Researcher: What surface does this nanobody cover on its target, a bacterial MaoC-like domain-containing protein?

The target sequence is: MNIYKFEELSVGLKKSFEIKITETMMSDFCKLSSDINPLHTSEDYAKQAGFQSRVVYGQLVASFYSTLVGVHLPGKYAILQGIDTKFNKPVFVGDTLCIEGEISFKHDNFKLIEIKAKIRNQEKKKVSGAKITVGLLG

The starting nanobody is: QVQLQESGGGLVQAGGSLRLSCAVSGIAASSANVYWYRQAPGKQRELVAIILSTGILKYADSAKGRFTISRDNTKNTVYLQMDNLKPEDTAVYYCNARKFYDEYWGQGTQVTVSS

This is the structural model for those sequences.
Amino acid sequence: MNIYKFEELSVGLKKSFEIKITETMMSDFCKLSSDINPLHTSEDYAKQAGFQSRVVYGQLVASFYSTLVGVHLPGKYAILQGIDTKFNKPVFVGDTLCIEGEISFKHDNFKLIEIKAKIRNQEKKKVSGAKITVGLLG
Amino acid sequence: QVQLQESGGGLVQAGGSLRLSCAVSGIAASSANVYWYRQAPGKQRELVAIILSTGILKYADSAKGRFTISRDNTKNTVYLQMDNLKPEDTAVYYCNARKFYDEYWGQGTQVTVSS
Repeated sequence: MNIYKFEELSVGLKKSFEIKITETMMSDFCKLSSDINPLHTSEDYAKQAGFQSRVVYGQLVASFYSTLVGVHLPGKYAILQGIDTKFNKPVFVGDTLCIEGEISFKHDNFKLIEIKAKIRNQEKKKVSGAKITVGLLG
Repeated sequence: QVQLQESGGGLVQAGGSLRLSCAVSGIAASSANVYWYRQAPGKQRELVAIILSTGILKYADSAKGRFTISRDNTKNTVYLQMDNLKPEDTAVYYCNARKFYDEYWGQGTQVTVSS
């Protein structure tokens, strides 16, 4: 877990991490969210709809923006104040995602940063992007 | 096309009040972080107030207690209420919206505070 104080942050600072999407994550997110839509739960249904396999929840993929902010950039002192997210490509179980964030904006007087974030799969194709607004405690 | 149109500026005596409007078209104002900036002649542009898409409000020290930012979603408009105006508040006021990777600016509205 990183522990950046506000004064240690600068525009252009980048952090990234990787995560592999597992069957357990799918089942846990289904239980947590109550989202039983067959696109996420039925192989047959997803394949009939033209997808390679069951489609991973967009919100499960986006949950890693919380990890980006709360663990990596800025880490401990982060308070997530807003997120604007788009999904560009489907994600499947077994995909390895690289989540990268870069500080694109910093307001010293407001203890506020904005992070331009993206998620790419193992083929380096962008599956999601976000603009994240983060306030800092302390 | 996304457009921001400021209005409500003008000439006012010190101690007076103005309400600036930023009319937003092409996106919901609530889907963006909206900023009020001002720029006095010969000075750098400065941020005075913020309303985040989540509704969180933030103010510069020079604006606290005198300025209020708000949003009316039915009119798709962001306001800056400016009370107890001082000559040093004289500037062009700009509305700025940031949504996802995009940034939009209005053309500005002049505020002139006479002593």

Modeller: It covers mostly beta strands, where the target's charged Asp84, Glu114 and Lys131 share a surface with Phe105, joined by Phe110 from a helix. Numbering is sequential along each chain, with no antibody scheme. All structures and binding effects here are predictions, not measurements.

Researcher: Taking the starting nanobody as the parent, is the combination of S31K, Y35F and Y59F favourable or unfavourable for binding?

Modeller: Favourable, by prediction, and this variant becomes the parent. In CDR1, Tyr35 hydrogen-bonds to target Glu114, whereas Phe35, lacking the hydroxyl, rests against target Phe105. Binder Asn33 now bonds to Glu114, while binder Lys58 loses contact with target Leu112. Binder positions 31 and 59 still only graze target Asp84 and Phe110, respectively. No single mutation can take the credit.

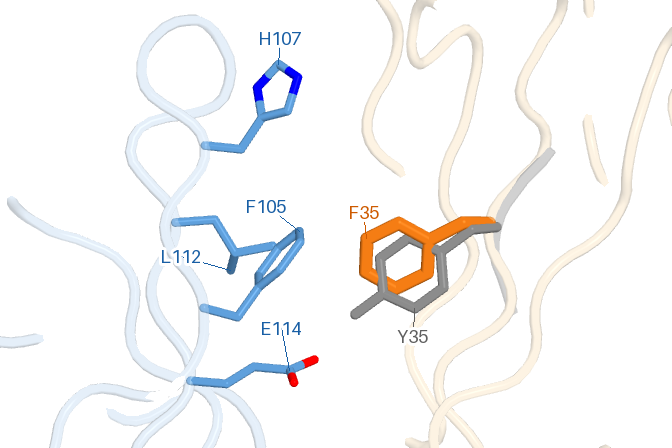
Y35F is shown with the old side chain gray, the new one orange, and target Phe105, His107, Leu112 and Glu114 blue. Only one of the repeated predictions is pictured each time, with dashes for its possible hydrogen bonds; the description keeps to bonds found in a majority of the models.

Researcher: Does the N33D variant bind less or more avidly than the parent?

Modeller: More avidly in the model, so it is kept. This CDR1 residue retains its hydrogen bond to target Thr133, loses the one to Glu114 and gains a salt bridge with target Lys131. That pairing seems to outweigh the like charge of nearby Glu114. Binder Lys58 regains target Leu112 and binder Tyr101 meets target Ala130, though binder Phe100 loses a backbone hydrogen bond to Lys131.

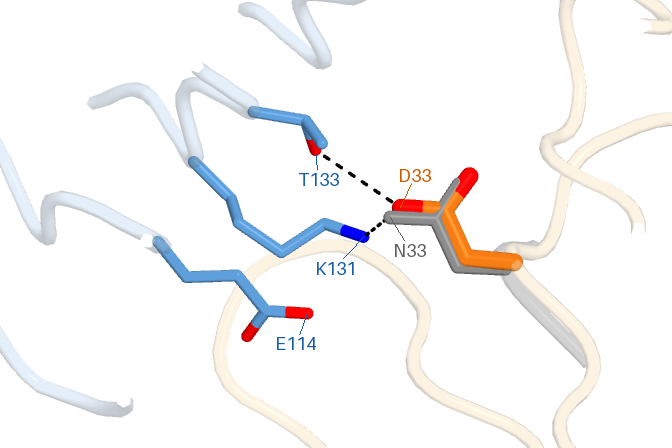
N33D is shown with target Glu114, Lys131 and Thr133.

Researcher: Is binding worse or better with Y101N?

Modeller: Predicted binding is far worse, so the parent stays. In CDR3, Tyr101 lies against target Lys116 and Ala130 and hydrogen-bonds to the backbone of Ala117. With asparagine, the nanobody cannot be placed reliably. The shorter side chain probably lacks the ring's reach and packing surface.

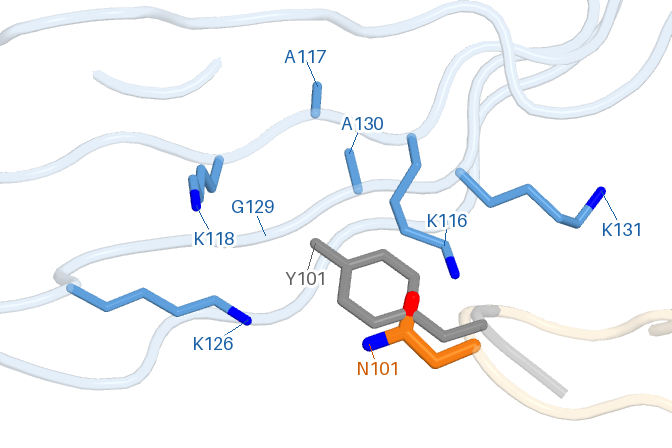
Y101N is shown with target residues including Lys116, Ala117 and Ala130.

Researcher: If F100Y were the only difference from the parent, would binding remain the same?

Modeller: No, it is expected to increase, and the mutation carries forward. Either ring at this CDR3 position sits against target Asp84, Lys86, Gly129 and Ala130, and the backbone hydrogen bond to Asp84 persists. Binder Tyr101 gains a hydrogen bond to target Lys126, while binder Arg98 loses a backbone one to target Lys131, so the benefit may be indirect.

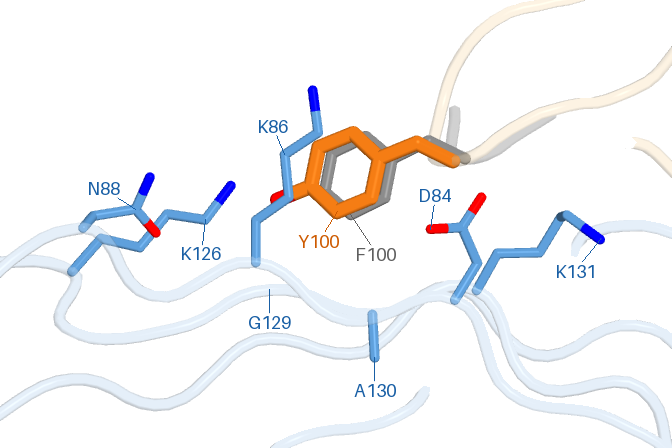
F100Y is shown with target residues including Asp84, Lys86, Gly129 and Ala130.

Researcher: Is R98Q favourable or unfavourable?

Modeller: Strongly unfavourable in the prediction, and it is dropped. Arg98 in CDR3 leans on target Phe105 and Glu114, forming a salt bridge with the latter. The variant has no dependable bound arrangement, plausibly because neutral glutamine cannot supply that charge pairing.

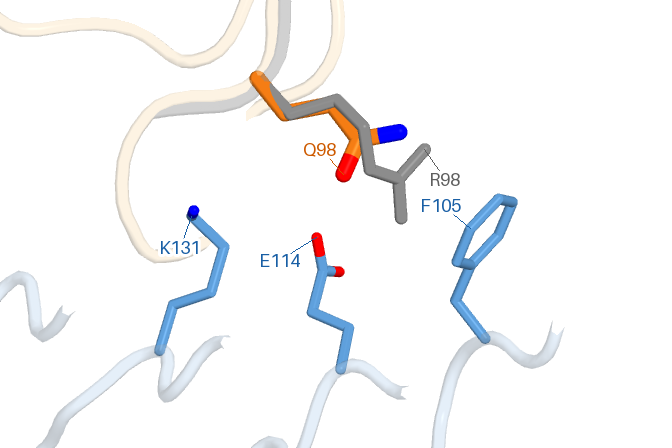
R98Q is laid onto the parent's pose beside target Phe105, Glu114 and Lys131.

Researcher: Does the F59W variant bind less or more avidly?

Modeller: Less avidly, as modelled, so Phe59 stays. Both rings at this CDR2 position merely brush target Phe110, and the contacts do not explain the decline.

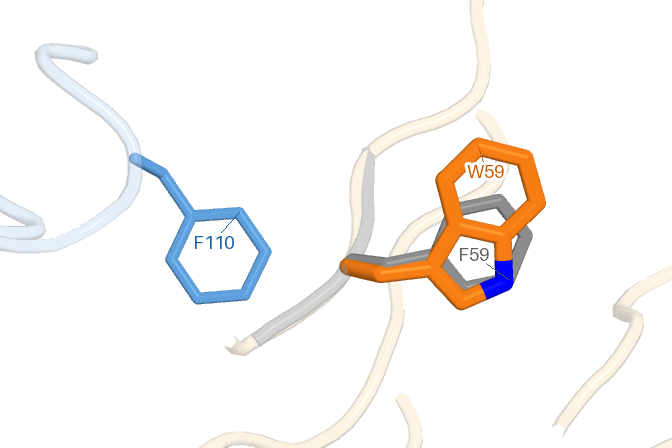
F59W is shown with target Phe110.

Researcher: Does K58R make binding worse or better?

Modeller: Worse, by prediction, and the parent stands. Lys58 in CDR2 hydrogen-bonds to target Gln81 and lies along Phe110 and Leu112. Arginine preserves the Gln81 and Phe110 contacts but loses Leu112, suggesting that its broader tip fits less well despite the same charge.

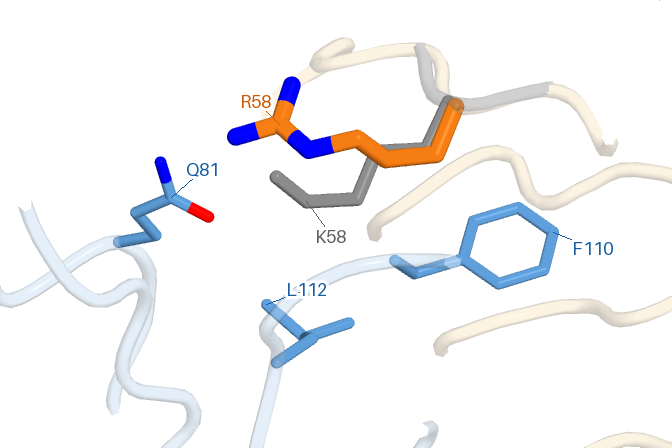
K58R is shown with target Gln81, Phe110 and Leu112.

Researcher: With I50P and Y101S together, would binding remain the same?

Modeller: No, it is predicted to fall sharply, and neither is kept. In the parent, Ile50 of CDR2 touches target Phe110, and Tyr101 bonds to target Ala117 and Lys126. The variant's placement is uncertain. Proline may distort the backbone and serine removes a ring, but their effects cannot be separated here.

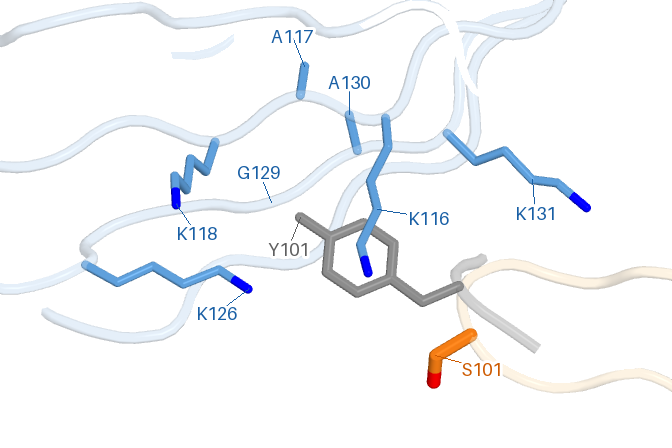
Y101S is shown with target residues including Lys116, Ala117 and Lys126.

Researcher: Is I50M favourable or unfavourable for binding?

Modeller: Unfavourable in the model, so Ile50 remains. Methionine reaches target Leu112 as well as Phe110, but binder Lys58 loses its hydrogen bond to target Gln81. The extra nonpolar contact apparently fails to repay that loss.

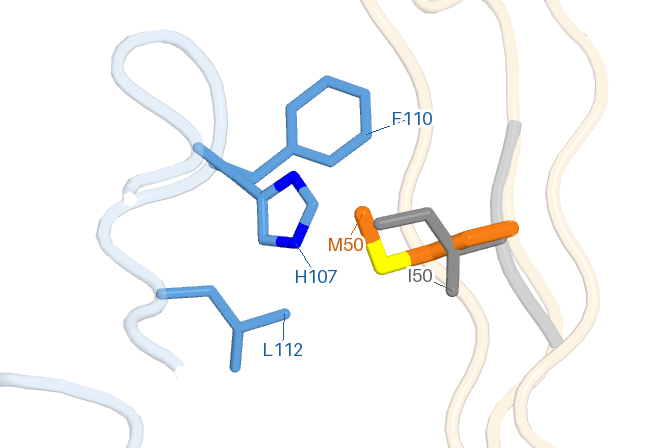
I50M is shown with target His107, Phe110 and Leu112.

Researcher: Does a variant with V34I and E103Q bind less or more avidly?

Modeller: More avidly, as computed, and it becomes the parent. Neither position 34 in CDR1 nor 103 in CDR3 has a lasting target contact before or after, although binder Lys99 now settles against target Asp84. Altered internal packing or the removal of a negative charge might adjust the loops, but neither mutation is isolated.

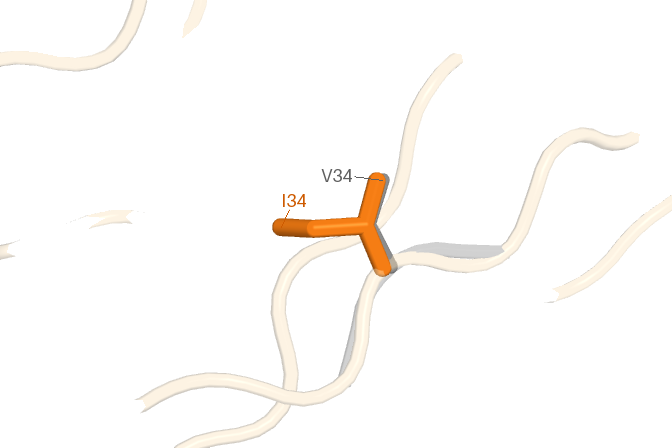
V34I is shown with no target residue near enough to draw.

Researcher: Is binding worse or better with I50L, F59L and Y100D?

Modeller: Much worse, by prediction, and all are discarded. No trustworthy pose emerges. The first two mutations alter side chains near target Phe110, while Y100D replaces a well-packed ring with a negative charge near target Asp84. Repulsion is plausible, though any of the three may contribute.

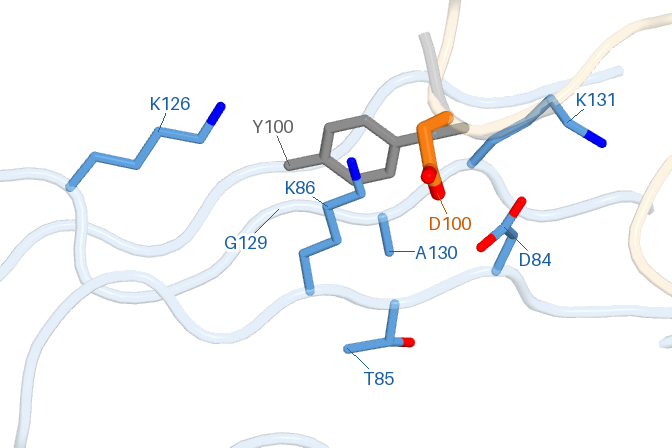
Y100D is laid onto the parent's pose near target Asp84, Lys86, Gly129 and Ala130.

Researcher: Would binding stay the same with K31R, R98Q and Y101D?

Modeller: No, a large decrease is predicted, so the parent is unchanged. Lys31 in CDR1 only skims target Asp84, but the other mutations remove the arginine paired with target Glu114 and the ring against target Lys116. The variant cannot be positioned with confidence. R98Q, already damaging alone in an earlier parent, may be enough to explain this.

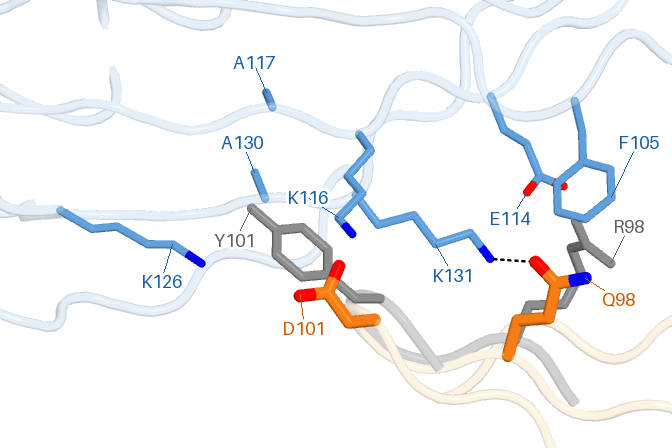
Y101D and R98Q are shown with target residues including Phe105, Glu114 and Lys116.

Researcher: Are K99E and Y100D together favourable or unfavourable?

Modeller: Highly unfavourable, as modelled, and neither carries forward. In the parent's CDR3, Lys99 forms a salt bridge with target Asp84, which Tyr100 also contacts. The variant's pose is unresolved, perhaps because both new acidic side chains would repel that aspartate.

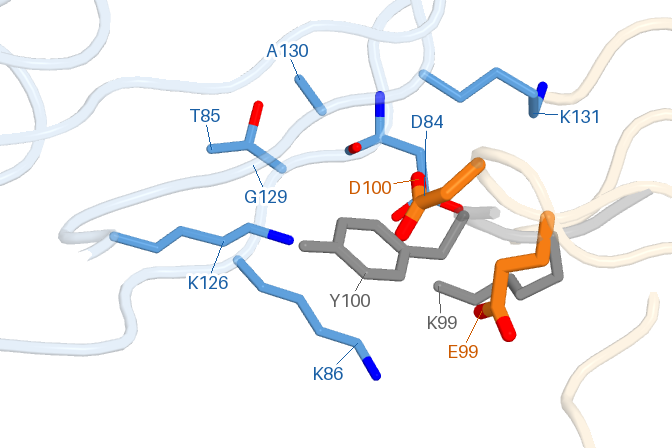
Y100D and K99E are laid onto the parent's pose near target Asp84, Thr85 and Lys86.

Researcher: With Y101S alone, does the nanobody bind less or more avidly?

Modeller: Far less avidly in the prediction, so Tyr101 stays. Tyrosine nestles against target Lys116, Lys126 and Ala130 and hydrogen-bonds to Lys126 and the Ala117 backbone. Serine holds no persistent contact, and binder Lys99 loses its packing against target Asp84. A hydroxyl seems of little use here without the ring that carries it to the target.

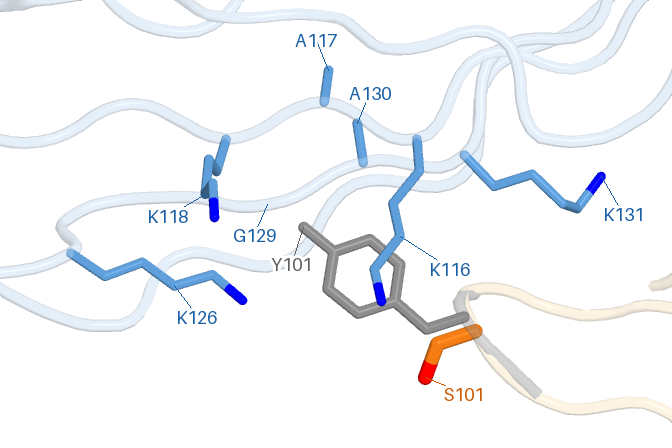
Y101S is shown with target residues including Lys116, Ala117, Lys126 and Ala130.

Researcher: Is binding worse or better with R98T, Y100M and Y101I?

Modeller: Far worse, as computed, and the parent is retained. CDR3 gives up the charge facing target Glu114 and both rings near target Ala130, and no convincing complex results. Nonpolar bulk might replace the rings poorly, but the simultaneous loss of arginine leaves that open.

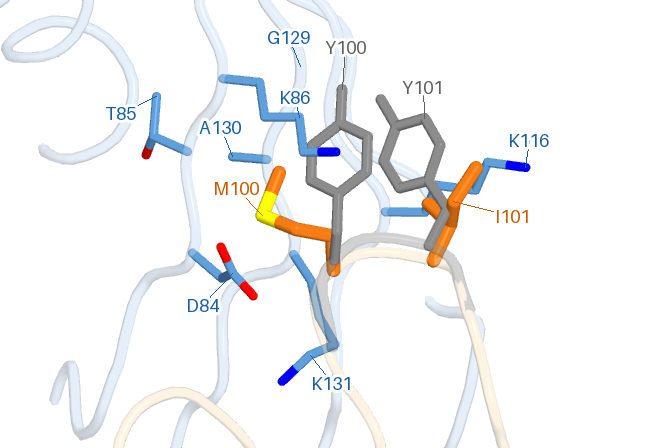
Y100M and Y101I are laid onto the parent's pose near target Asp84, Lys86, Lys116 and Ala130.

Researcher: Which design comes out best overall?

Modeller: The one carrying S31K, N33D, V34I, Y35F, Y59F, F100Y and E103Q. It is predicted to bind far better than the start, with a confidently modelled interface.

Its sequence is: QVQLQESGGGLVQAGGSLRLSCAVSGIAASKADIFWYRQAPGKQRELVAIILSTGILKFADSAKGRFTISRDNTKNTVYLQMDNLKPEDTAVYYCNARKYYDQYWGQGTQVTVSS

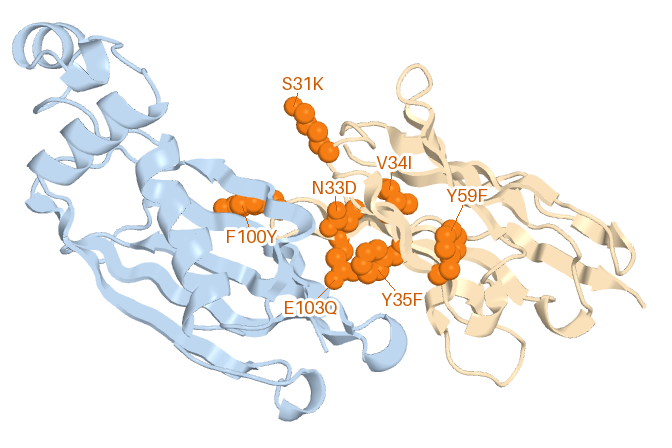
The final complex is shown with the target pale blue, the binder pale orange and the side chains that differ from the start as orange spheres.

Researcher: What does this target want from a binder?

Modeller: The predictions favour a CDR3 that combines positive charges with aromatic rings: Arg98 facing target Glu114, Lys99 facing target Asp84, Tyr100 against target Asp84 and Lys86, and Tyr101 reaching target Lys116, Ala117 and Lys126. In CDR1 they favour Asp33 opposite target Lys131, while Phe35 against target Phe105 has support only as part of a group. In CDR2, Ile50 and Lys58 suit the patch around target Phe110.

They disfavour even the modest changes to methionine at binder position 50, arginine at 58 and tryptophan at 59. The largest predicted losses come in variants that remove Arg98, shrink Tyr101 or, alongside other mutations, place an acidic side chain near target Asp84.